Mutations in a minibinder against an HPt domain-containing protein

The target is an HPt domain-containing protein, or possibly one domain of it, from unclassified Candidatus Omnitrophota.

Target sequence: MSNDIIDLKEVLERVQDDQELFFELLEIFQEDYAEKRKLLDGLVAQKDFEQLRNIAHSLKGASSNISAKKIYAYFAQLEKVSEEKEGGQIPAILANIDEQYAALQNTIEKLKKELKKF

Starting binder sequence: MKKRLRITYNGEEYEIDEVEVFEDEEDEDPFTTVYIRFIRVLRSLRPRGIRIVEINKALDVLDEVLRKGKPGKVKVKLTNGEEAILEFEIEE

Backbone model:
Amino acid sequence: MSNDIIDLKEVLERVQDDQELFFELLEIFQEDYAEKRKLLDGLVAQKDFEQLRNIAHSLKGASSNISAKKIYAYFAQLEKVSEEKEGGQIPAILANIDEQYAALQNTIEKLKKELKKF
Amino acid sequence: MKKRLRITYNGEEYEIDEVEVFEDEEDEDPFTTVYIRFIRVLRSLRPRGIRIVEINKALDVLDEVLRKGKPGKVKVKLTNGEEAILEFEIEE
């Protein structure tokens, strides 16, 4: 399994093995990300570093709640470079975020098949 | 400094203890322990199988309450067509 994408042991301990709650947290994250990701490209083009930082901070917290540590690190990186107004790094960071989110989506689908049965 | 979050759901009150409120939000994440606890409270308040439509709208209001320390209120719809009012307040 992709333990690198979600620290499953940590998040299941946090929700006290409540798998229904765990999947609800995953759905909440997916909806939040989908909504906020749409805003990022425009904000980069506008050099709106304040809003970029705010969104990055929010998504960082949301990813922590589901123990998605790799994408968390990229949101933290986005937050930091936005605070520093280092816009040149942001396109590469967003590409990494997109890659990690695709991996996260695949992991979620696998978990739905494996945990729902057991 | 730790405080309490009072949640009112259609007139019934619930509390979440040990909530951190940050007036300067740039360096800290106020959601690290409250988020899951809030979702658990919401599950206990709803009939089985009933969910809040667009729950992230309520979470955004809660995030603002935690970041600014000011009360917040949001009306949400449930999947059964009913509406609920969530009120958030930080207590000393």

All structures and binding effects described here are computed predictions, not measurements.

The first trial makes I36E and I39L in the binder's first helix. Ile36 rests against the target's Arg14, Val15 and Leu25, and Ile39 against its Leu21 and Ile28. The pair is predicted to impair binding, and the starting design remains the current lead. The variant has no reliable modelled pose. A carboxylate among nonpolar groups may be costly, though the leucine could also contribute.

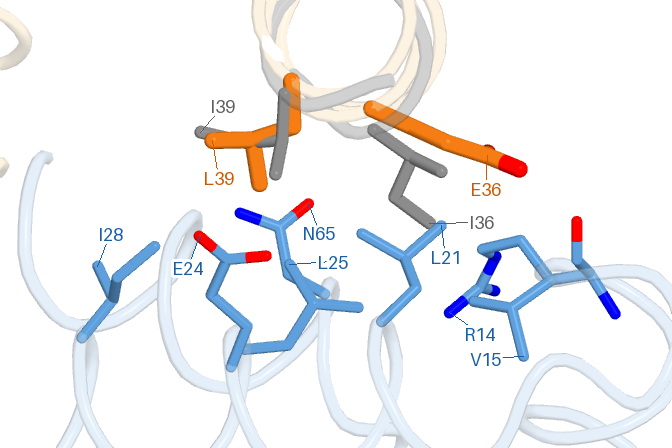
I36E and I39L near target Arg14, Val15, Leu21, Leu25 and Ile28, with old side chains gray, new ones orange and target residues blue. The close-ups each come from a single predicted structure, whose polar contacts are dashed; the text counts only contacts that most of the models share.

The second trial combines E25P, in a binder loop with no lasting target contact, and Y35R, at a first-helix tyrosine lying against the target's Asn65. Predicted binding is greatly improved, and both mutations enter the current lead. Arg35 reaches target Gly61 as well as Asn65, and binder Ile52 gains contacts. The flexible arginine may fit better and proline may stiffen the loop, but their effects cannot be separated.

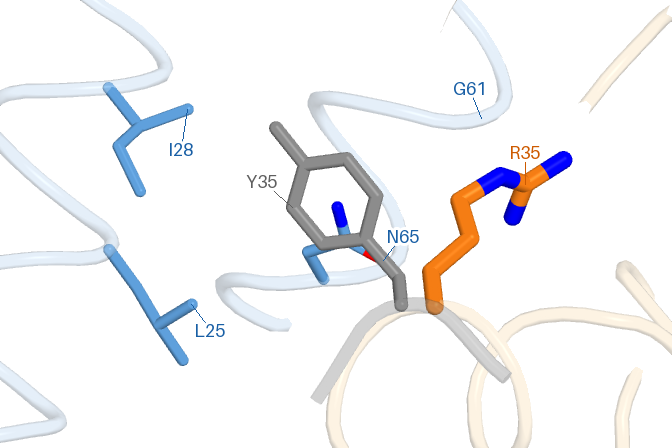
Y35R with target Leu25, Ile28, Gly61 and Asn65.

Next come E28Q and D63I. The binder's loop residue Glu28 touches target Tyr72 and hydrogen-bonds to it through the backbone, while Asp63, in the second helix, grazes target Ser58. The pair is predicted to be strongly deleterious and is dropped. Gln28 keeps Tyr72 and adds target Lys69, whereas Ile63 finds no stable partner. An exposed hydrophobic side chain may be the cost.

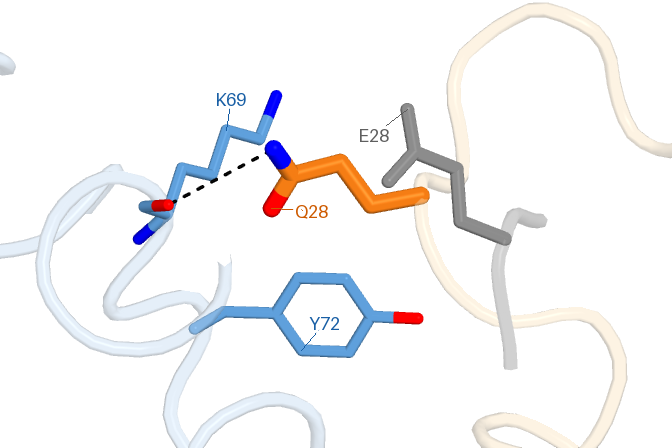
E28Q with target Lys69 and Tyr72.

T32N and R43A both alter the binder's first helix. Thr32 touches target Arg14 and hydrogen-bonds to Ser64. Arg43 forms salt bridges with the target's Asp18, Glu20 and Glu24 and lies along Leu21. Predicted binding is sharply reduced, so the lead stands. No dependable pose emerges, plausibly because alanine offers the acidic cluster neither charge nor reach.

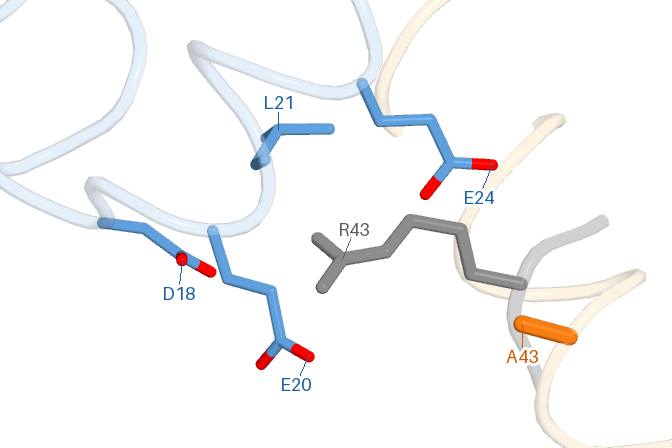
R43A, laid onto the earlier design's pose, with target Asp18, Glu20, Leu21 and Glu24.

The fifth trial introduces I52Y and R67W. The binder's loop residue Ile52 contacts target Glu27, Ile28 and Glu31, and Arg67, in the second helix, meets target His57 close to the like-charged Arg53. The pair is predicted to improve binding and joins the current lead. Tyr52 extends to target Glu24 and hydrogen-bonds to Glu27, while Trp67 both touches and hydrogen-bonds to His57. Broader contact and relief of repulsion may each help.

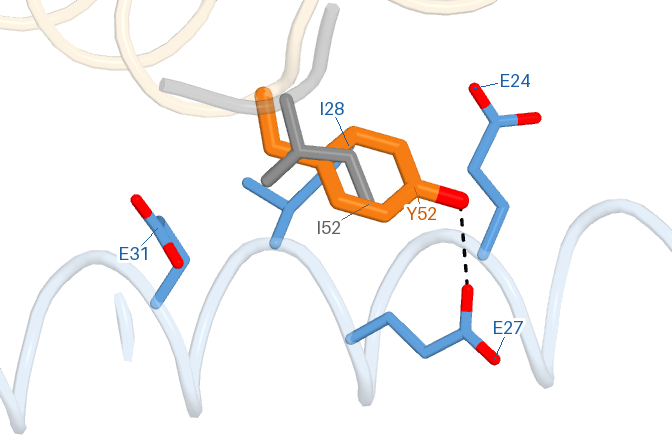
I52Y with target Glu24, Glu27, Ile28 and Glu31.

R35M and W67E follow. Binder Arg35 now hydrogen-bonds to the target's Gly61 backbone and Asn65, and Trp67 engages target His57. The combination is predicted to be highly deleterious and is discarded. Met35 only brushes Asn65, and Glu67 trades His57 for a salt bridge with target Arg53. That ion pair apparently cannot repay the lost hydrogen bonds and packing.

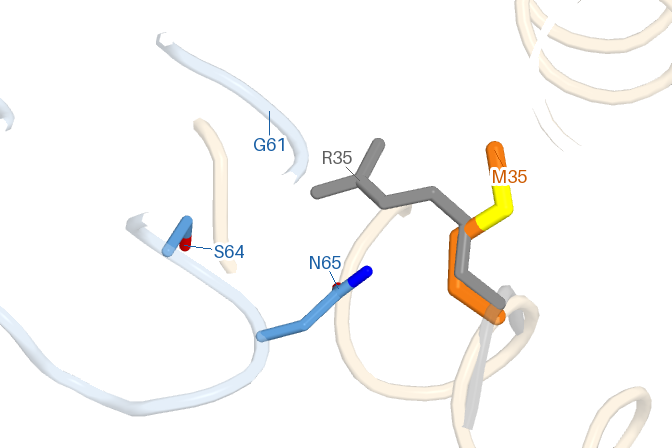
R35M with target Gly61, Ser64 and Asn65.

R35L replaces the same arginine, alongside D60Y in the binder's second helix. Asp60 pairs with target Lys36 and hydrogen-bonds to Ser58, though it sits near the like-charged Asp32. Predicted binding is heavily reduced, and neither mutation is kept. The pose becomes uncertain. Leucine cannot supply arginine's hydrogen bonds, and tyrosine cannot form the salt bridge, so either may be responsible.

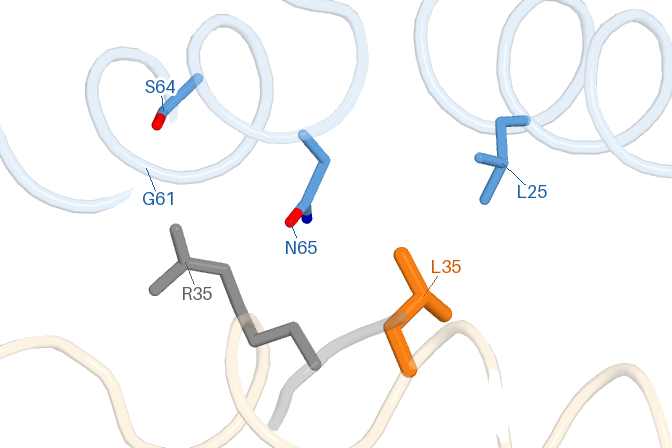
R35L with target Leu25, Gly61, Ser64 and Asn65.

The eighth trial pairs D29N, at a binder loop residue touching target Ser64, with R43T, at the arginine facing the acidic cluster. It is predicted to impair binding severely, leaving the lead in place. Asn29 still touches Ser64, but Thr43 retains only target Glu24, through contact and a hydrogen bond. The missing salt bridges are the likeliest cause.

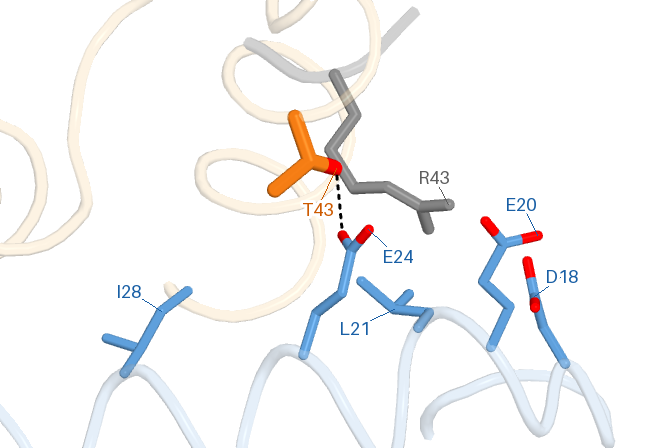
R43T with target Asp18, Glu20, Leu21, Glu24 and Ile28.

Y52R and L59F change the binder tyrosine spanning target Glu24, Glu27, Ile28 and Glu31, and a second-helix leucine that just reaches target Ile28. Predicted binding is much reduced, and the variant is set aside. Arg52 forms salt bridges with Glu27 and Glu31, and Phe59 settles against Ile28. These favorable-looking contacts do not explain the result.

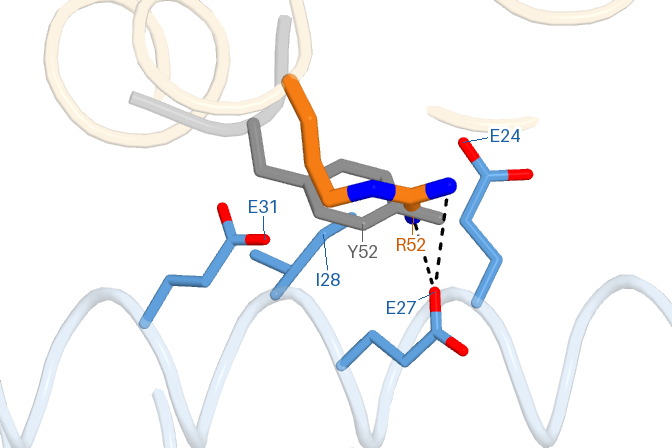
Y52R with target Glu24, Glu27, Ile28 and Glu31.

D29N returns with N56R. Binder Asp29 lies against target Ser64, while Asn56, in the second helix, hydrogen-bonds to the target's Ile28 backbone and touches Asp32. The pair is predicted to be strongly deleterious and is not retained. No trustworthy pose is found. Arginine may be too long for this close backbone contact, although D29N could share the blame.

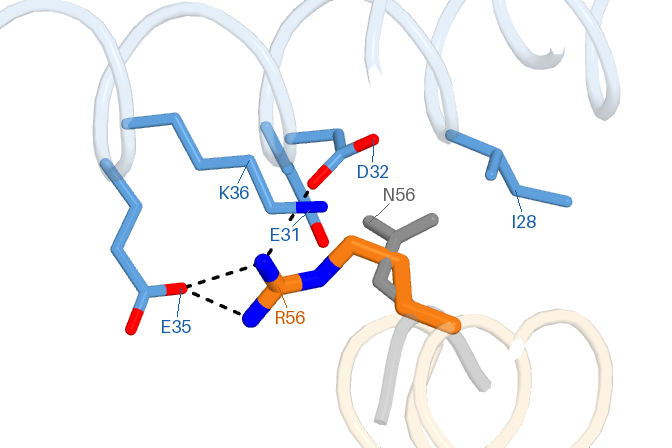
N56R with target Ile28, Glu31, Asp32, Glu35 and Lys36.

R43F and Y52K exchange the binder's arginine at the acidic cluster and its tyrosine over target Glu27 and Ile28. The trial is predicted to impair binding, and the lead stays. Phe43 contacts target Leu21, Glu24 and Ile28, while Lys52 forms salt bridges with Glu24 and Glu27. Moving the positive charge leaves target Asp18 and Glu20 without Arg43, which probably matters.

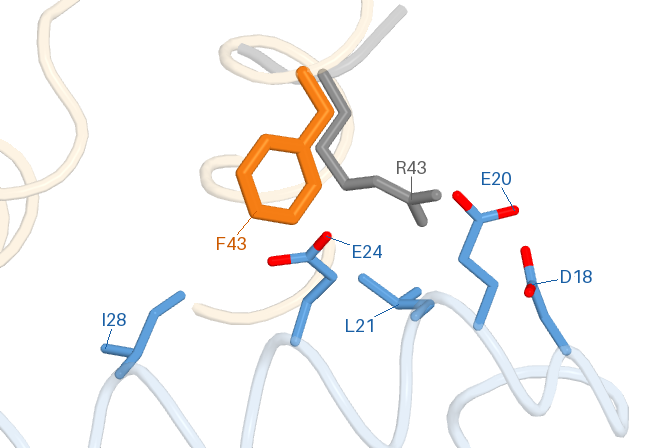
R43F with target Asp18, Glu20, Leu21, Glu24 and Ile28.

The twelfth trial makes I36V and N56Q. Binder Ile36 touches target Arg14 and Leu25, and Asn56 bonds to the target's Ile28 backbone. Predicted binding is greatly reduced, so both mutations are dropped. Val36 keeps those neighbors and adds target Asn65, but Gln56 hydrogen-bonds to target Ser58 instead of the backbone. The backbone bond may depend on asparagine's exact length.

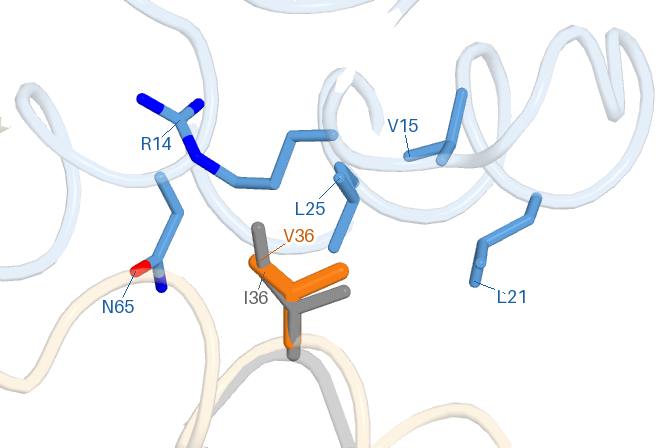
I36V with target Arg14, Val15, Leu21, Leu25 and Asn65.

E28Q is then combined with I39V. In the current lead, binder Glu28 has no persistent target contact, and Ile39 rests on target Leu25 and Ile28. The pair is predicted to be beneficial and is carried forward. Gln28 stays clear of the target, while Val39 adds target Leu21. Binder Ile36 gains target Asn65 and binder Arg46 pairs with target Glu24, although binder Tyr52 loses contacts. The smaller valine may let the helix seat better, but it is not tested alone.

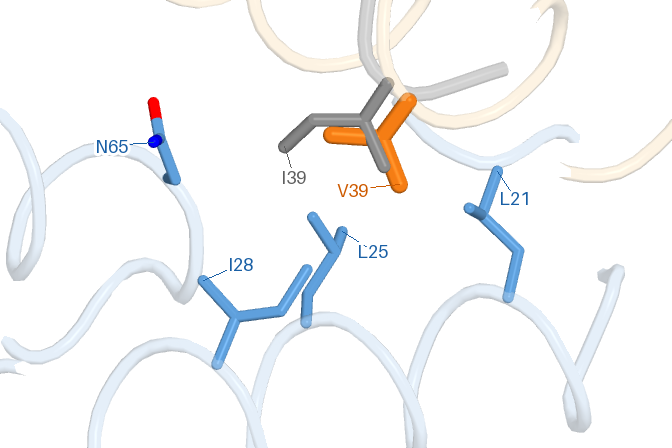
I39V with target Leu21, Leu25, Ile28 and Asn65.

R35Y restores the binder's original tyrosine in place of the arginine bonded to target Gly61 and Asn65, while V53S alters a loop residue without a steady partner. Together they are predicted to impair binding greatly and are rejected. Tyr35 merely touches Asn65, and Ser53 makes a backbone hydrogen bond with target Glu31. This supports the inference that arginine's hydrogen bonds matter at position 35.

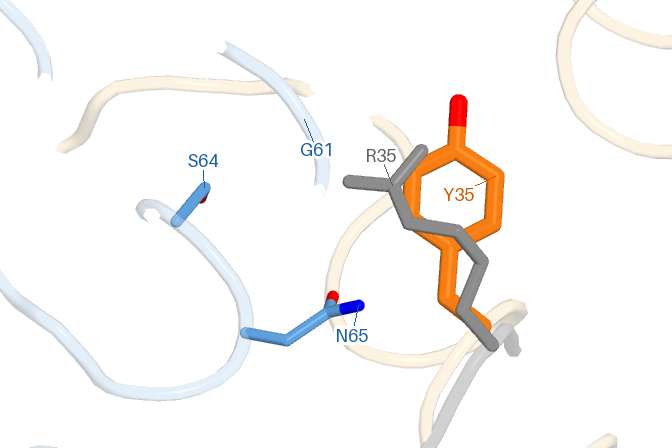
R35Y with target Gly61, Ser64 and Asn65.

The fifteenth trial joins D29S and R43Y. Binder Asp29 now skims target Gly61, Ser64 and Tyr72, and Arg43 still holds the acidic cluster. Predicted binding is sharply reduced, and the lead is unaltered. Ser29 has no stable contact and Tyr43 hardly reaches target Glu24, again suggesting that a hydroxyl cannot stand in for the charge.

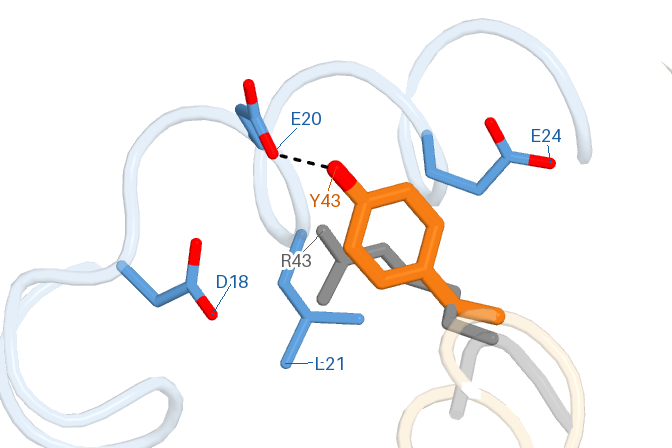
R43Y with target Asp18, Glu20, Leu21 and Glu24.

T32W and R43F replace the binder's threonine at target Arg14 and Ser64 and its arginine at the acidic cluster. The pair is predicted to be highly deleterious and is left behind. Trp32 keeps only Arg14, and Phe43 touches target Leu21 and Glu24 without salt bridges. Added bulk seems a poor exchange for these polar interactions.

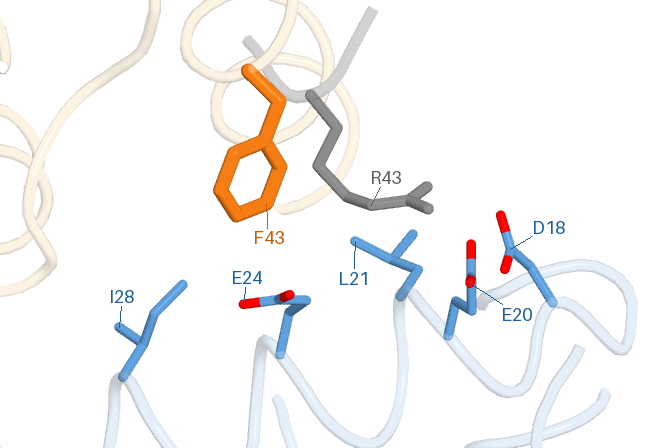
R43F with target Asp18, Glu20, Leu21, Glu24 and Ile28.

D27Y and D29H both fall in the binder loop, where Asp27 forms a salt bridge with target Arg14 and Asp29 makes only light contacts. Predicted binding is heavily reduced, and neither is adopted. Tyr27 grazes target Tyr72, while His29 touches target Gly61 and bonds through its backbone to Tyr72. Binder Glu23 also loses Arg14, suggesting that the loop's negative charge helps hold it there.

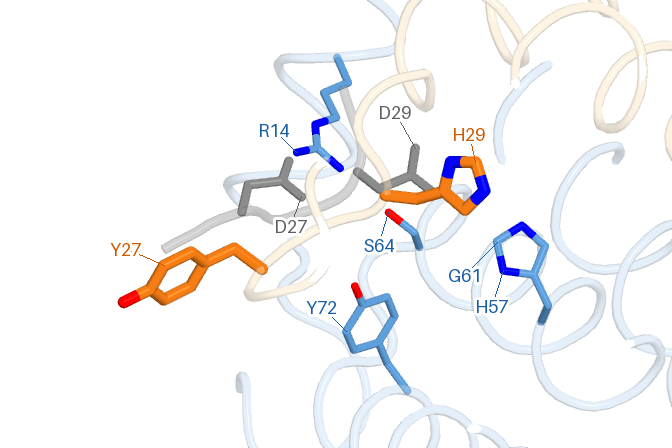
D27Y and D29H with target Arg14, His57, Gly61, Ser64 and Tyr72.

T32E and V39H change binder Thr32, beside target Arg14 and Ser64, and Val39, on target Leu21, Leu25 and Ile28. The trial is predicted to impair binding severely, so the lead stands. Glu32 keeps Ser64 and gains a salt bridge with Arg14, but His39 retains only Leu25, and binder Arg35 loses target Gly61. The larger, polar ring probably fits the hydrophobic patch badly.

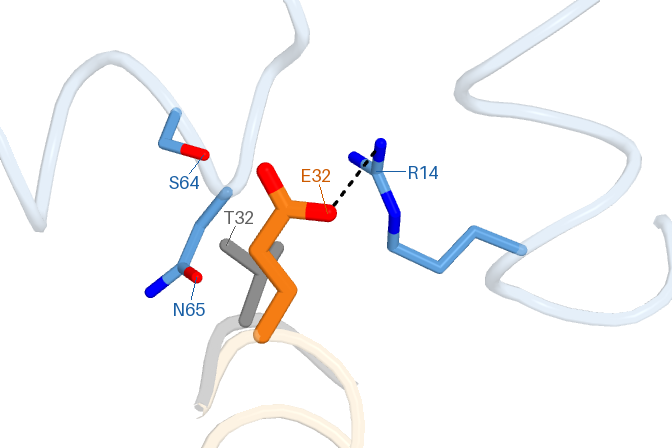
T32E with target Arg14, Ser64 and Asn65.

The best design overall comes from the thirteenth trial and carries E25P, E28Q, Y35R, I39V, I52Y and R67W. Its modelled interface is confident, and its predicted binding is greatly improved over the start.

Final binder sequence: MKKRLRITYNGEEYEIDEVEVFEDPEDQDPFTTVRIRFVRVLRSLRPRGIRYVEINKALDVLDEVLWKGKPGKVKVKLTNGEEAILEFEIEE

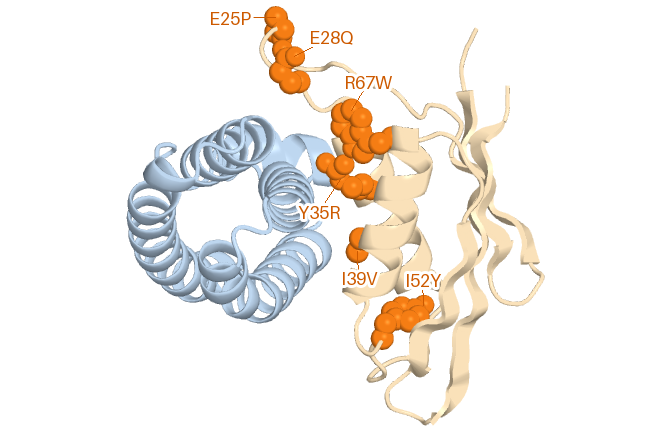
The final complex, with the target pale blue, the binder pale orange and side chains that differ from the start as orange spheres.

Because every trial changes two residues, preferences at single positions remain inferences. The predictions favor a binder whose first helix covers the target's Leu21, Leu25 and Ile28 with compact, branched nonpolar side chains, Ile36 and Val39. Arginines flank this core: binder Arg35 hydrogen-bonds to target Gly61 and Asn65, and binder Arg43 pairs with target Asp18, Glu20 and Glu24, supported by binder Arg40 and Arg46. Every variant that gives up Arg35 or Arg43 is predicted to bind less well.

Around the core, the predictions favor acidic binder residues at 23 and 27 for target Arg14, the small hydroxyl-bearing Thr32 for target Ser64, the short Asn56 for the target's Ile28 backbone, and Asp60 for target Lys36. Aromatics appear suitable at binder position 52 and at 67, against target His57. The changes to avoid are charged or polar groups at 36 and 39, uncharged replacements at 35 and 43, longer side chains at 56, and trading the aromatics for charges simply to gain salt bridges.